Scientist: The target is a dATP/dGTP diphosphohydrolase N-terminal domain-containing protein from a marine sediment metagenome: MSREQILNGISVERNRQDGLWGNDFDDKNTPNDWVAYVNNYLAQGAYDGRSEEYTVEKFRIALVKAATICVAAIEAIDRNGKCADRHYDKKENETILEEN

The starting nanobody, numbered sequentially, is: DVQLVESGGGVVQPGGSLRLSCVASGYPVSKYIMGWYRQAPGKEREKVAHIFPNGATSYADSAKGRFTISRDESKNTVYLQMNSLRPEDTAAYYCRAVDIFTGGDYWGQGTLVTVSS

Colleague: All structures and outcomes here are computed, and none is confirmed by experiment.

Scientist: The first mutant swaps binder Phe52 to Tyr and Asp105 to Gly. Phe52 lies against target Asp24, Phe25 and Lys28, and Asp105 against target Leu20. Does that hurt or help binding?

Colleague: It hurts predicted binding badly, leaving no reliable pose. The added hydroxyl or the lost Leu20 contact could be responsible.

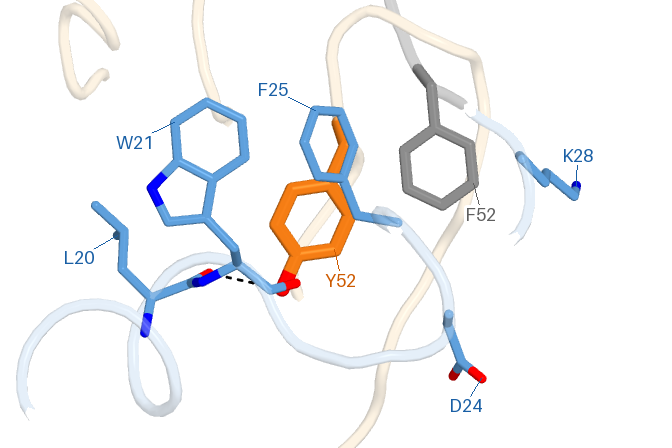
Phe52 to Tyr near target Asp24, Phe25 and Lys28, with the old side chain gray, the new one orange and the target blue. In every panel, a dashed line is a polar contact in that particular model; the description keeps to bonds found in a majority of the models.

Scientist: Binder Asn54, in CDR2, hydrogen-bonds to target Asp33 and the backbone of Lys28. Does Asn54 to Asp make the association less stable?

Colleague: Yes, far less in the prediction, with no dependable pose. Asp cannot donate hydrogen bonds as the amide does, and probably repels Asp33.

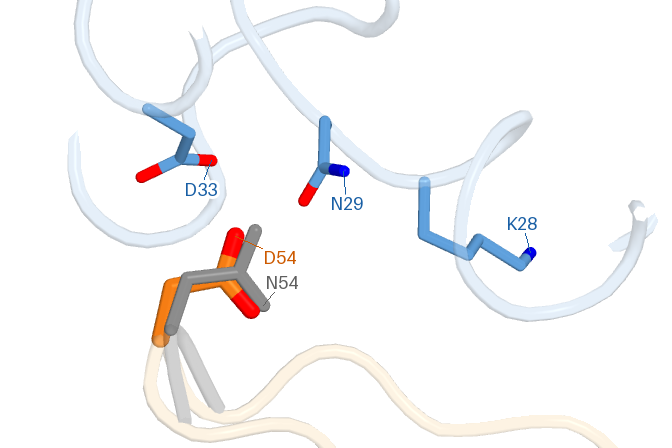
Asn54 to Asp, overlaid on the parent's pose, near target Lys28 and Asp33.

Scientist: Binder Pro53 grazes target Phe25 and Tyr37, while Phe101 meets target Tyr37, Asn40 and Tyr41. After Pro53 to Ser and Phe101 to Leu, is binding more or less avid?

Colleague: Much less avid, the model suggests, and placement becomes uncertain. Losing a ring among tyrosines could be costly, but the swaps aren't separated.

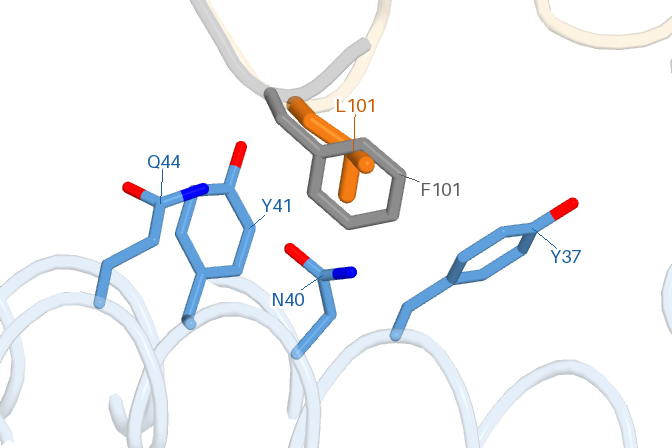
Phe101 to Leu, overlaid on the parent's pose, near target Tyr37, Asn40 and Tyr41.

Scientist: What about Pro53 to Met with Gly55 to Glu? Binder Gly55 only brushes target His87.

Colleague: Predicted binding improves, and this becomes the parent. Met53 settles against target Phe25 and Tyr37, Glu55 finds no lasting partner, and binder Val98 gains contact with target Leu20. Methionine plausibly fills space beside the rings, though the pair shares the credit.

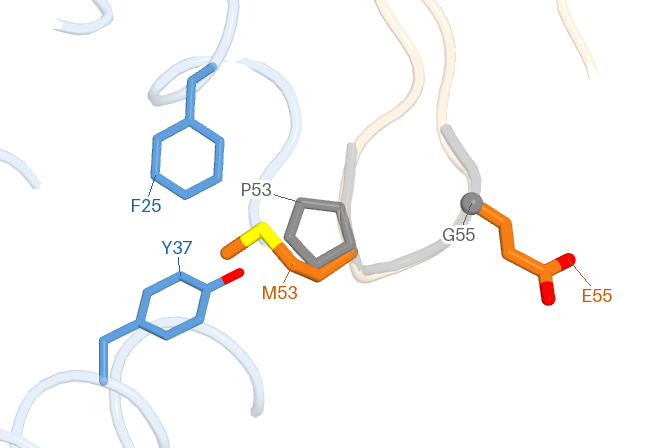
Pro53 to Met and Gly55 to Glu, with target Phe25 and Tyr37.

Scientist: Binder Ser58 hydrogen-bonds to target Asp24. Does Ser58 to Val destabilize the complex?

Colleague: No, the modelled complex becomes more stable, so Val58 joins the parent. It rests against target Asp24 and Lys28. That packing apparently outweighs losing the hydrogen bonds to Asp24 from both Ser58 and binder His50.

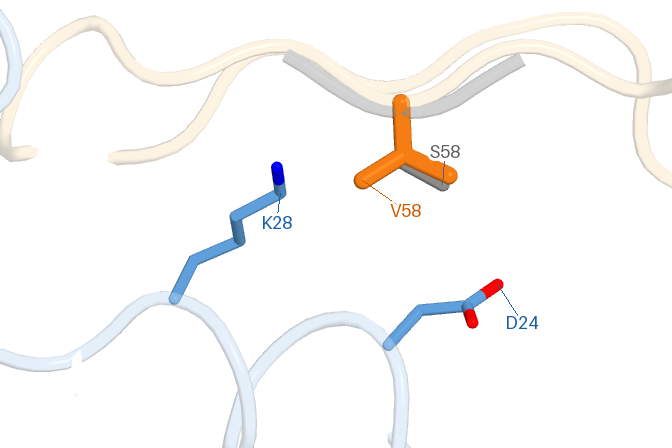
Ser58 to Val beside target Asp24 and Lys28.

Scientist: In CDR3, binder Ile100 touches target Trp21, Phe25 and Tyr37, and its backbone hydrogen-bonds to target Tyr41. How avid is binding after Ile100 to Leu?

Colleague: Less avid, by prediction. Leucine keeps all those contacts, so they don't explain the drop.

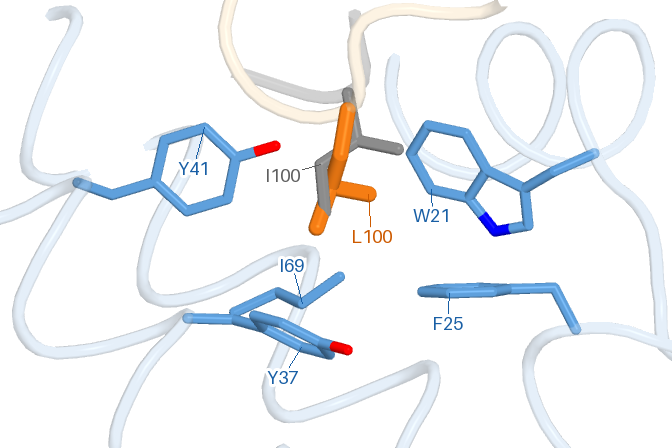
Ile100 to Leu among target Trp21, Phe25, Tyr37 and Tyr41.

Scientist: Binder Ile33, in CDR1, sits against target Trp21 and Phe25. Does Ile33 to Tyr hurt or help?

Colleague: It hurts greatly in the model, and no convincing pose emerges. Tyrosine may be too bulky beside those rings.

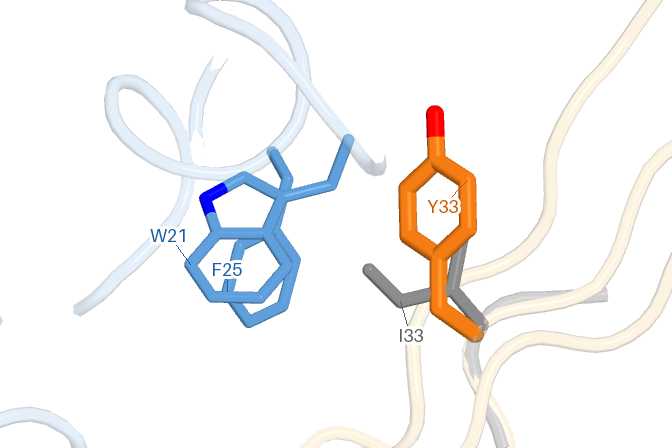
Ile33 to Tyr, overlaid on the parent's pose, near target Trp21 and Phe25.

Scientist: Back at binder Ile100, among the target's aromatics, does Ile100 to Met loosen the association?

Colleague: No, computed stability is about the same, as are the contacts. Perhaps flexible methionine adopts a fit that leucine cannot. The parent keeps Ile100.

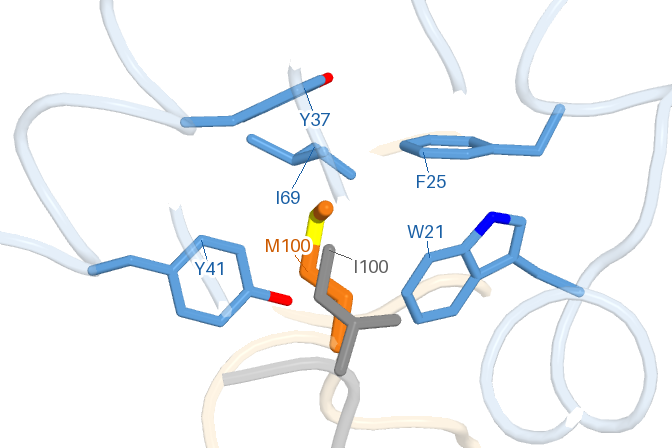
Ile100 to Met among target Trp21, Phe25, Tyr37 and Tyr41.

Scientist: Take Asn54 to Gly with Asp105 to Gln, changing the binder's partners for target Lys28, Asp33 and Leu20. More avid or less?

Colleague: Far less, it is predicted, with no trustworthy pose. Glycine lacks the amide's hydrogen bonds, a plausible cause, although Gln105 may contribute.

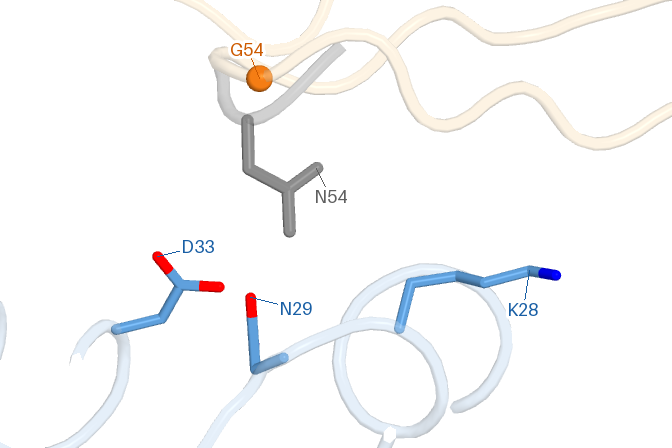
Asn54 to Gly, overlaid on the parent's pose, near target Lys28 and Asp33.

Scientist: And Ile100 to Pro with Phe101 to Tyr? Both binder residues touch the target's aromatic patch, and Phe101's backbone now hydrogen-bonds to target Gln44.

Colleague: That severely hurts expected binding, and the pose is unresolved. Proline restricts the loop and has no backbone NH, while tyrosine's hydroxyl needs room. Either might matter.

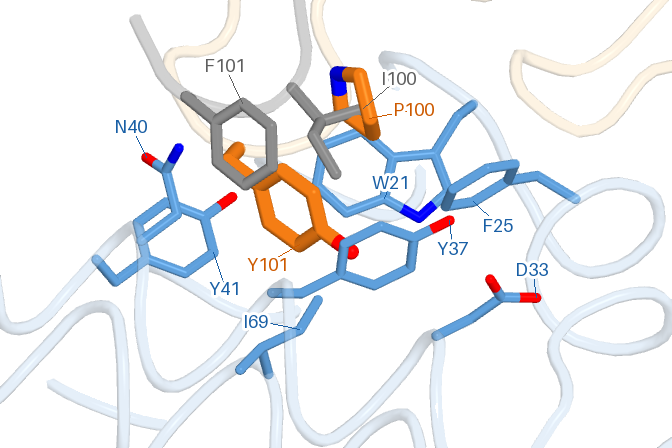
Ile100 to Pro and Phe101 to Tyr, overlaid on the parent's pose, near target Trp21, Tyr37 and Tyr41.

Scientist: Binder Gly103, in CDR3, just skims target Leu20. Does Gly103 to Ala lower stability?

Colleague: No, predicted stability hardly changes, and the parent stays. Alanine brushes target Arg16 and Leu20, probably too lightly to count.

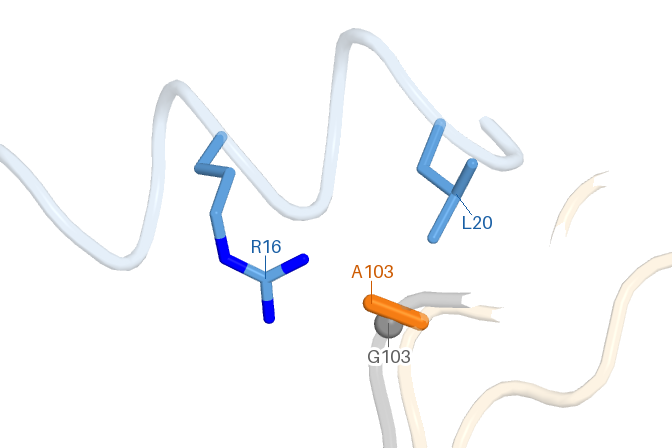
Gly103 to Ala near target Arg16 and Leu20.

Scientist: How avid is the binder after Ile33 to Gly, beside target Trp21 and Phe25?

Colleague: Much less so in the prediction, without a settled pose. Glycine presumably leaves a gap. Together with tyrosine, that suggests this spot needs a medium-sized hydrophobic residue.

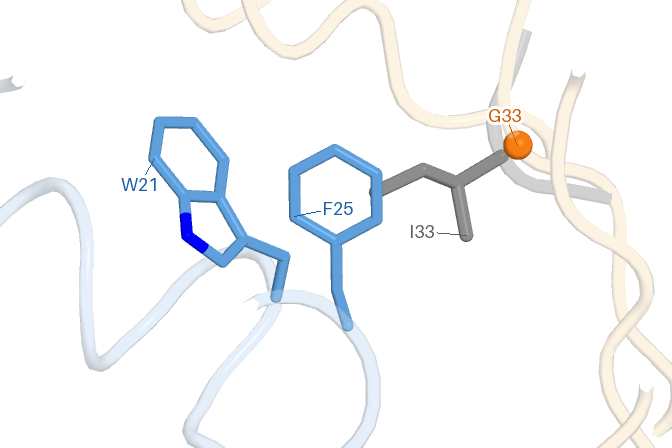
Ile33 to Gly, overlaid on the parent's pose, near target Trp21 and Phe25.

Scientist: Suppose Ile33 to Gly comes with Ala56 to Val, where binder Ala56 touches target Lys28. Hurt or help?

Colleague: Modelled binding suffers heavily, again with no credible pose. Gly33 does that alone, so we learn little about Val56.

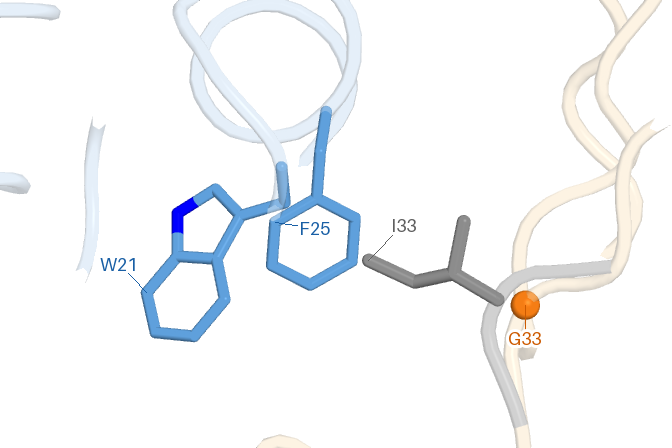
Ile33 to Gly in the double mutant, overlaid on the parent's pose, near target Trp21 and Phe25.

Scientist: Binder Val58 contacts target Asp24 and Lys28, and Gly103 lies near target Leu20. Do Val58 to Ser and Gly103 to Asp weaken the association?

Colleague: Yes, greatly, as computed, and the pose shifts. Ser58 only grazes Asp24. Asp103 forms salt bridges with target Arg16 and Lys65 but approaches target Glu13, and binder Asn54 gains a hydrogen bond to target Asn29. Lost packing and repulsion from Glu13 may outweigh those gains.

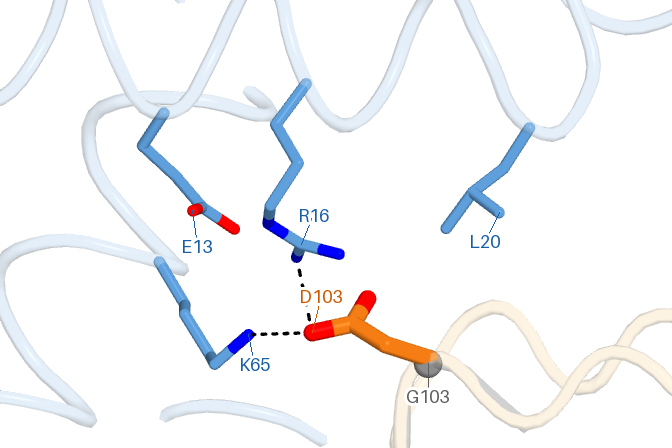
Gly103 to Asp near target Glu13, Arg16 and Lys65.

Scientist: What happens to binding with Ala56 to Gly and Gly103 to Ile, next to target Lys28 and Leu20 respectively?

Colleague: It is predicted to be far less avid. Gly56 loses its hold on Lys28, while Ile103 presses against target Arg16 and Leu20. The missing methyl or an awkward branched side chain could be at fault.

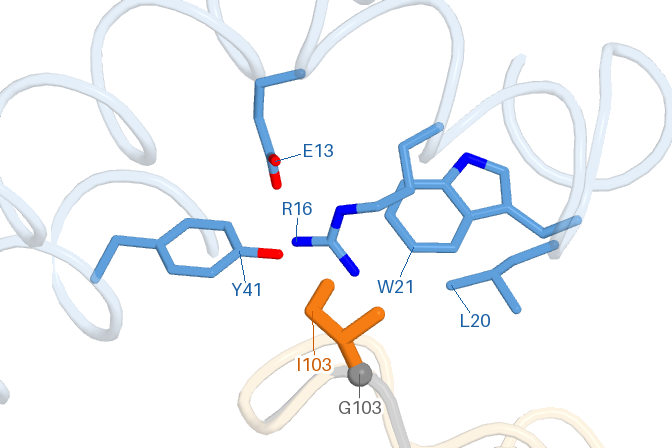
Gly103 to Ile near target Arg16 and Leu20.

Scientist: Binder Tyr32, in CDR1, has no persistent target contact, and Gly103 has only its light one with Leu20. Does Tyr32 to Leu with Gly103 to Tyr hurt or help?

Colleague: It helps predicted binding, giving a new parent. Leu32 stays clear of the target. Tyr103 hydrogen-bonds to target Glu13 and Gln17 and also lies against Arg16, Leu20, Trp21 and Tyr41, while binder Lys47 loses its salt bridge to target Asp24. A long ring with a polar tip seems suited to this mixed surface, though neither swap appears alone.

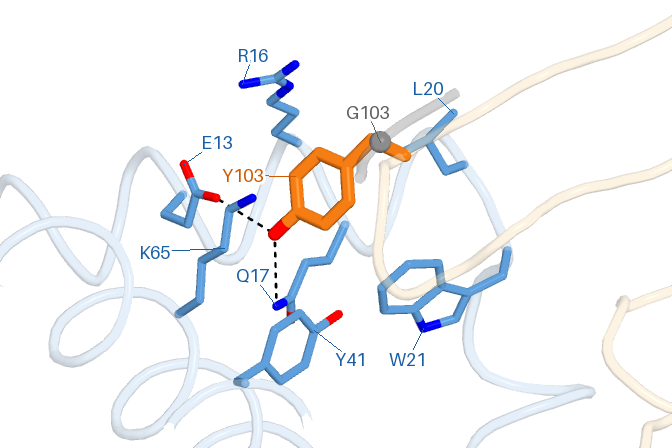
Gly103 to Tyr among target Glu13, Arg16, Gln17, Leu20, Trp21 and Tyr41.

Scientist: Binder Asn54 now hydrogen-bonds to target His87 as well as Lys28 and Asp33, while Glu55 has no regular partner. Do Asn54 to Ile and Glu55 to Ser reduce stability?

Colleague: Yes, sharply in the model, leaving the pose in doubt. Every mutant replacing Asn54 fares this way, which points to the lost amide, though Ser55 isn't excluded.

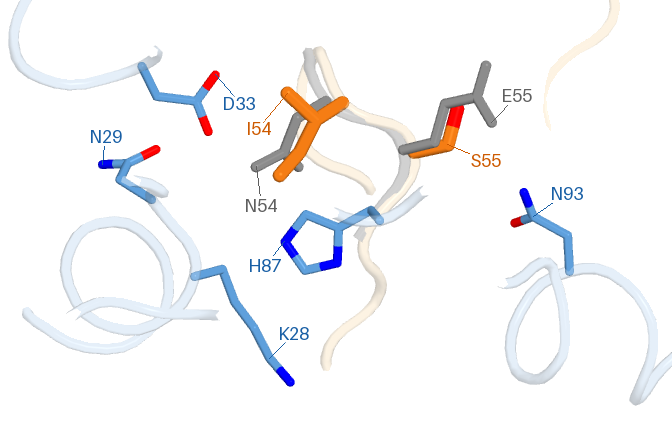
Asn54 to Ile and Glu55 to Ser, overlaid on the parent's pose, near target Lys28, Asp33 and His87.

Scientist: Binder Ala56 now touches target Lys28 and His87, and Ile100 still meets the aromatic patch. After Ala56 to Asp and Ile100 to Met, is binding more or less avid?

Colleague: Less avid, the prediction says. Asp56 keeps Lys28 but loses His87, Met100 retains its contacts, and binder Lys47 regains its salt bridge to target Asp24. Met100 alone is neutral in an earlier parent, so Asp56 is the likelier cause.

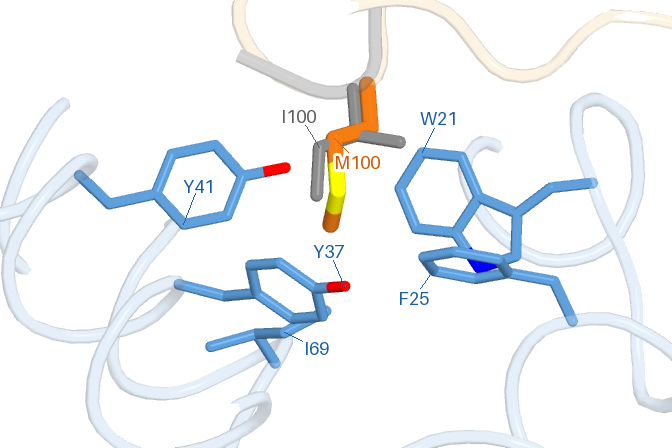
Ile100 to Met with target Trp21, Phe25, Tyr37 and Tyr41.

Scientist: Which design comes out best?

Colleague: The one carrying Leu32, Met53, Glu55, Val58 and Tyr103. It has a confidently modelled interface and far better predicted binding than the start: DVQLVESGGGVVQPGGSLRLSCVASGYPVSKLIMGWYRQAPGKEREKVAHIFMNEATVYADSAKGRFTISRDESKNTVYLQMNSLRPEDTAAYYCRAVDIFTYGDYWGQGTLVTVSS

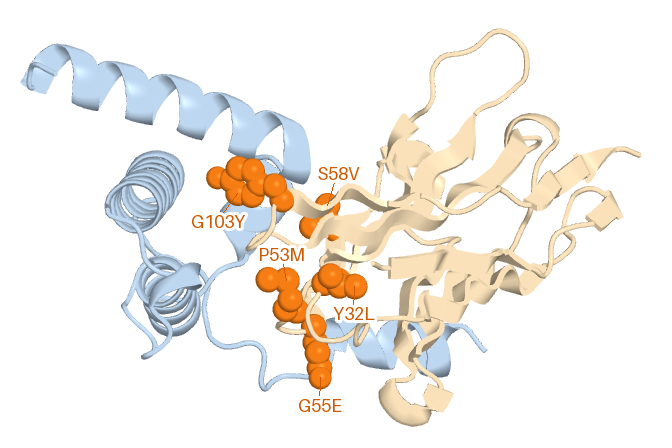
The final complex, with the target pale blue, the binder pale orange and the side chains that differ from the start as orange spheres.

Scientist: So what does this target want from a binder?

Colleague: The predictions favor covering its aromatic patch of Trp21, Phe25, Tyr37 and Tyr41 with well-fitted hydrophobic side chains: binder Ile33, Phe52, Met53, Phe101, and Ile or Met at 100. Around that, they favor Asn54's amide for target Lys28, Asp33 and His87, a small Ala56, and Val58 against target Asp24 and Lys28. Binder Tyr103 extends the interface to target Glu13 and Gln17, while Arg96 and Asp105 hold target Leu20. Support for residues changed only in pairs is weaker, and Arg96 is never varied.

They argue against Gly or Tyr at binder position 33, Leu at 100, replacing Asn54 and, more tentatively, Asp at 56 or 103. Here, a snug fit appears to count for more than extra salt bridges.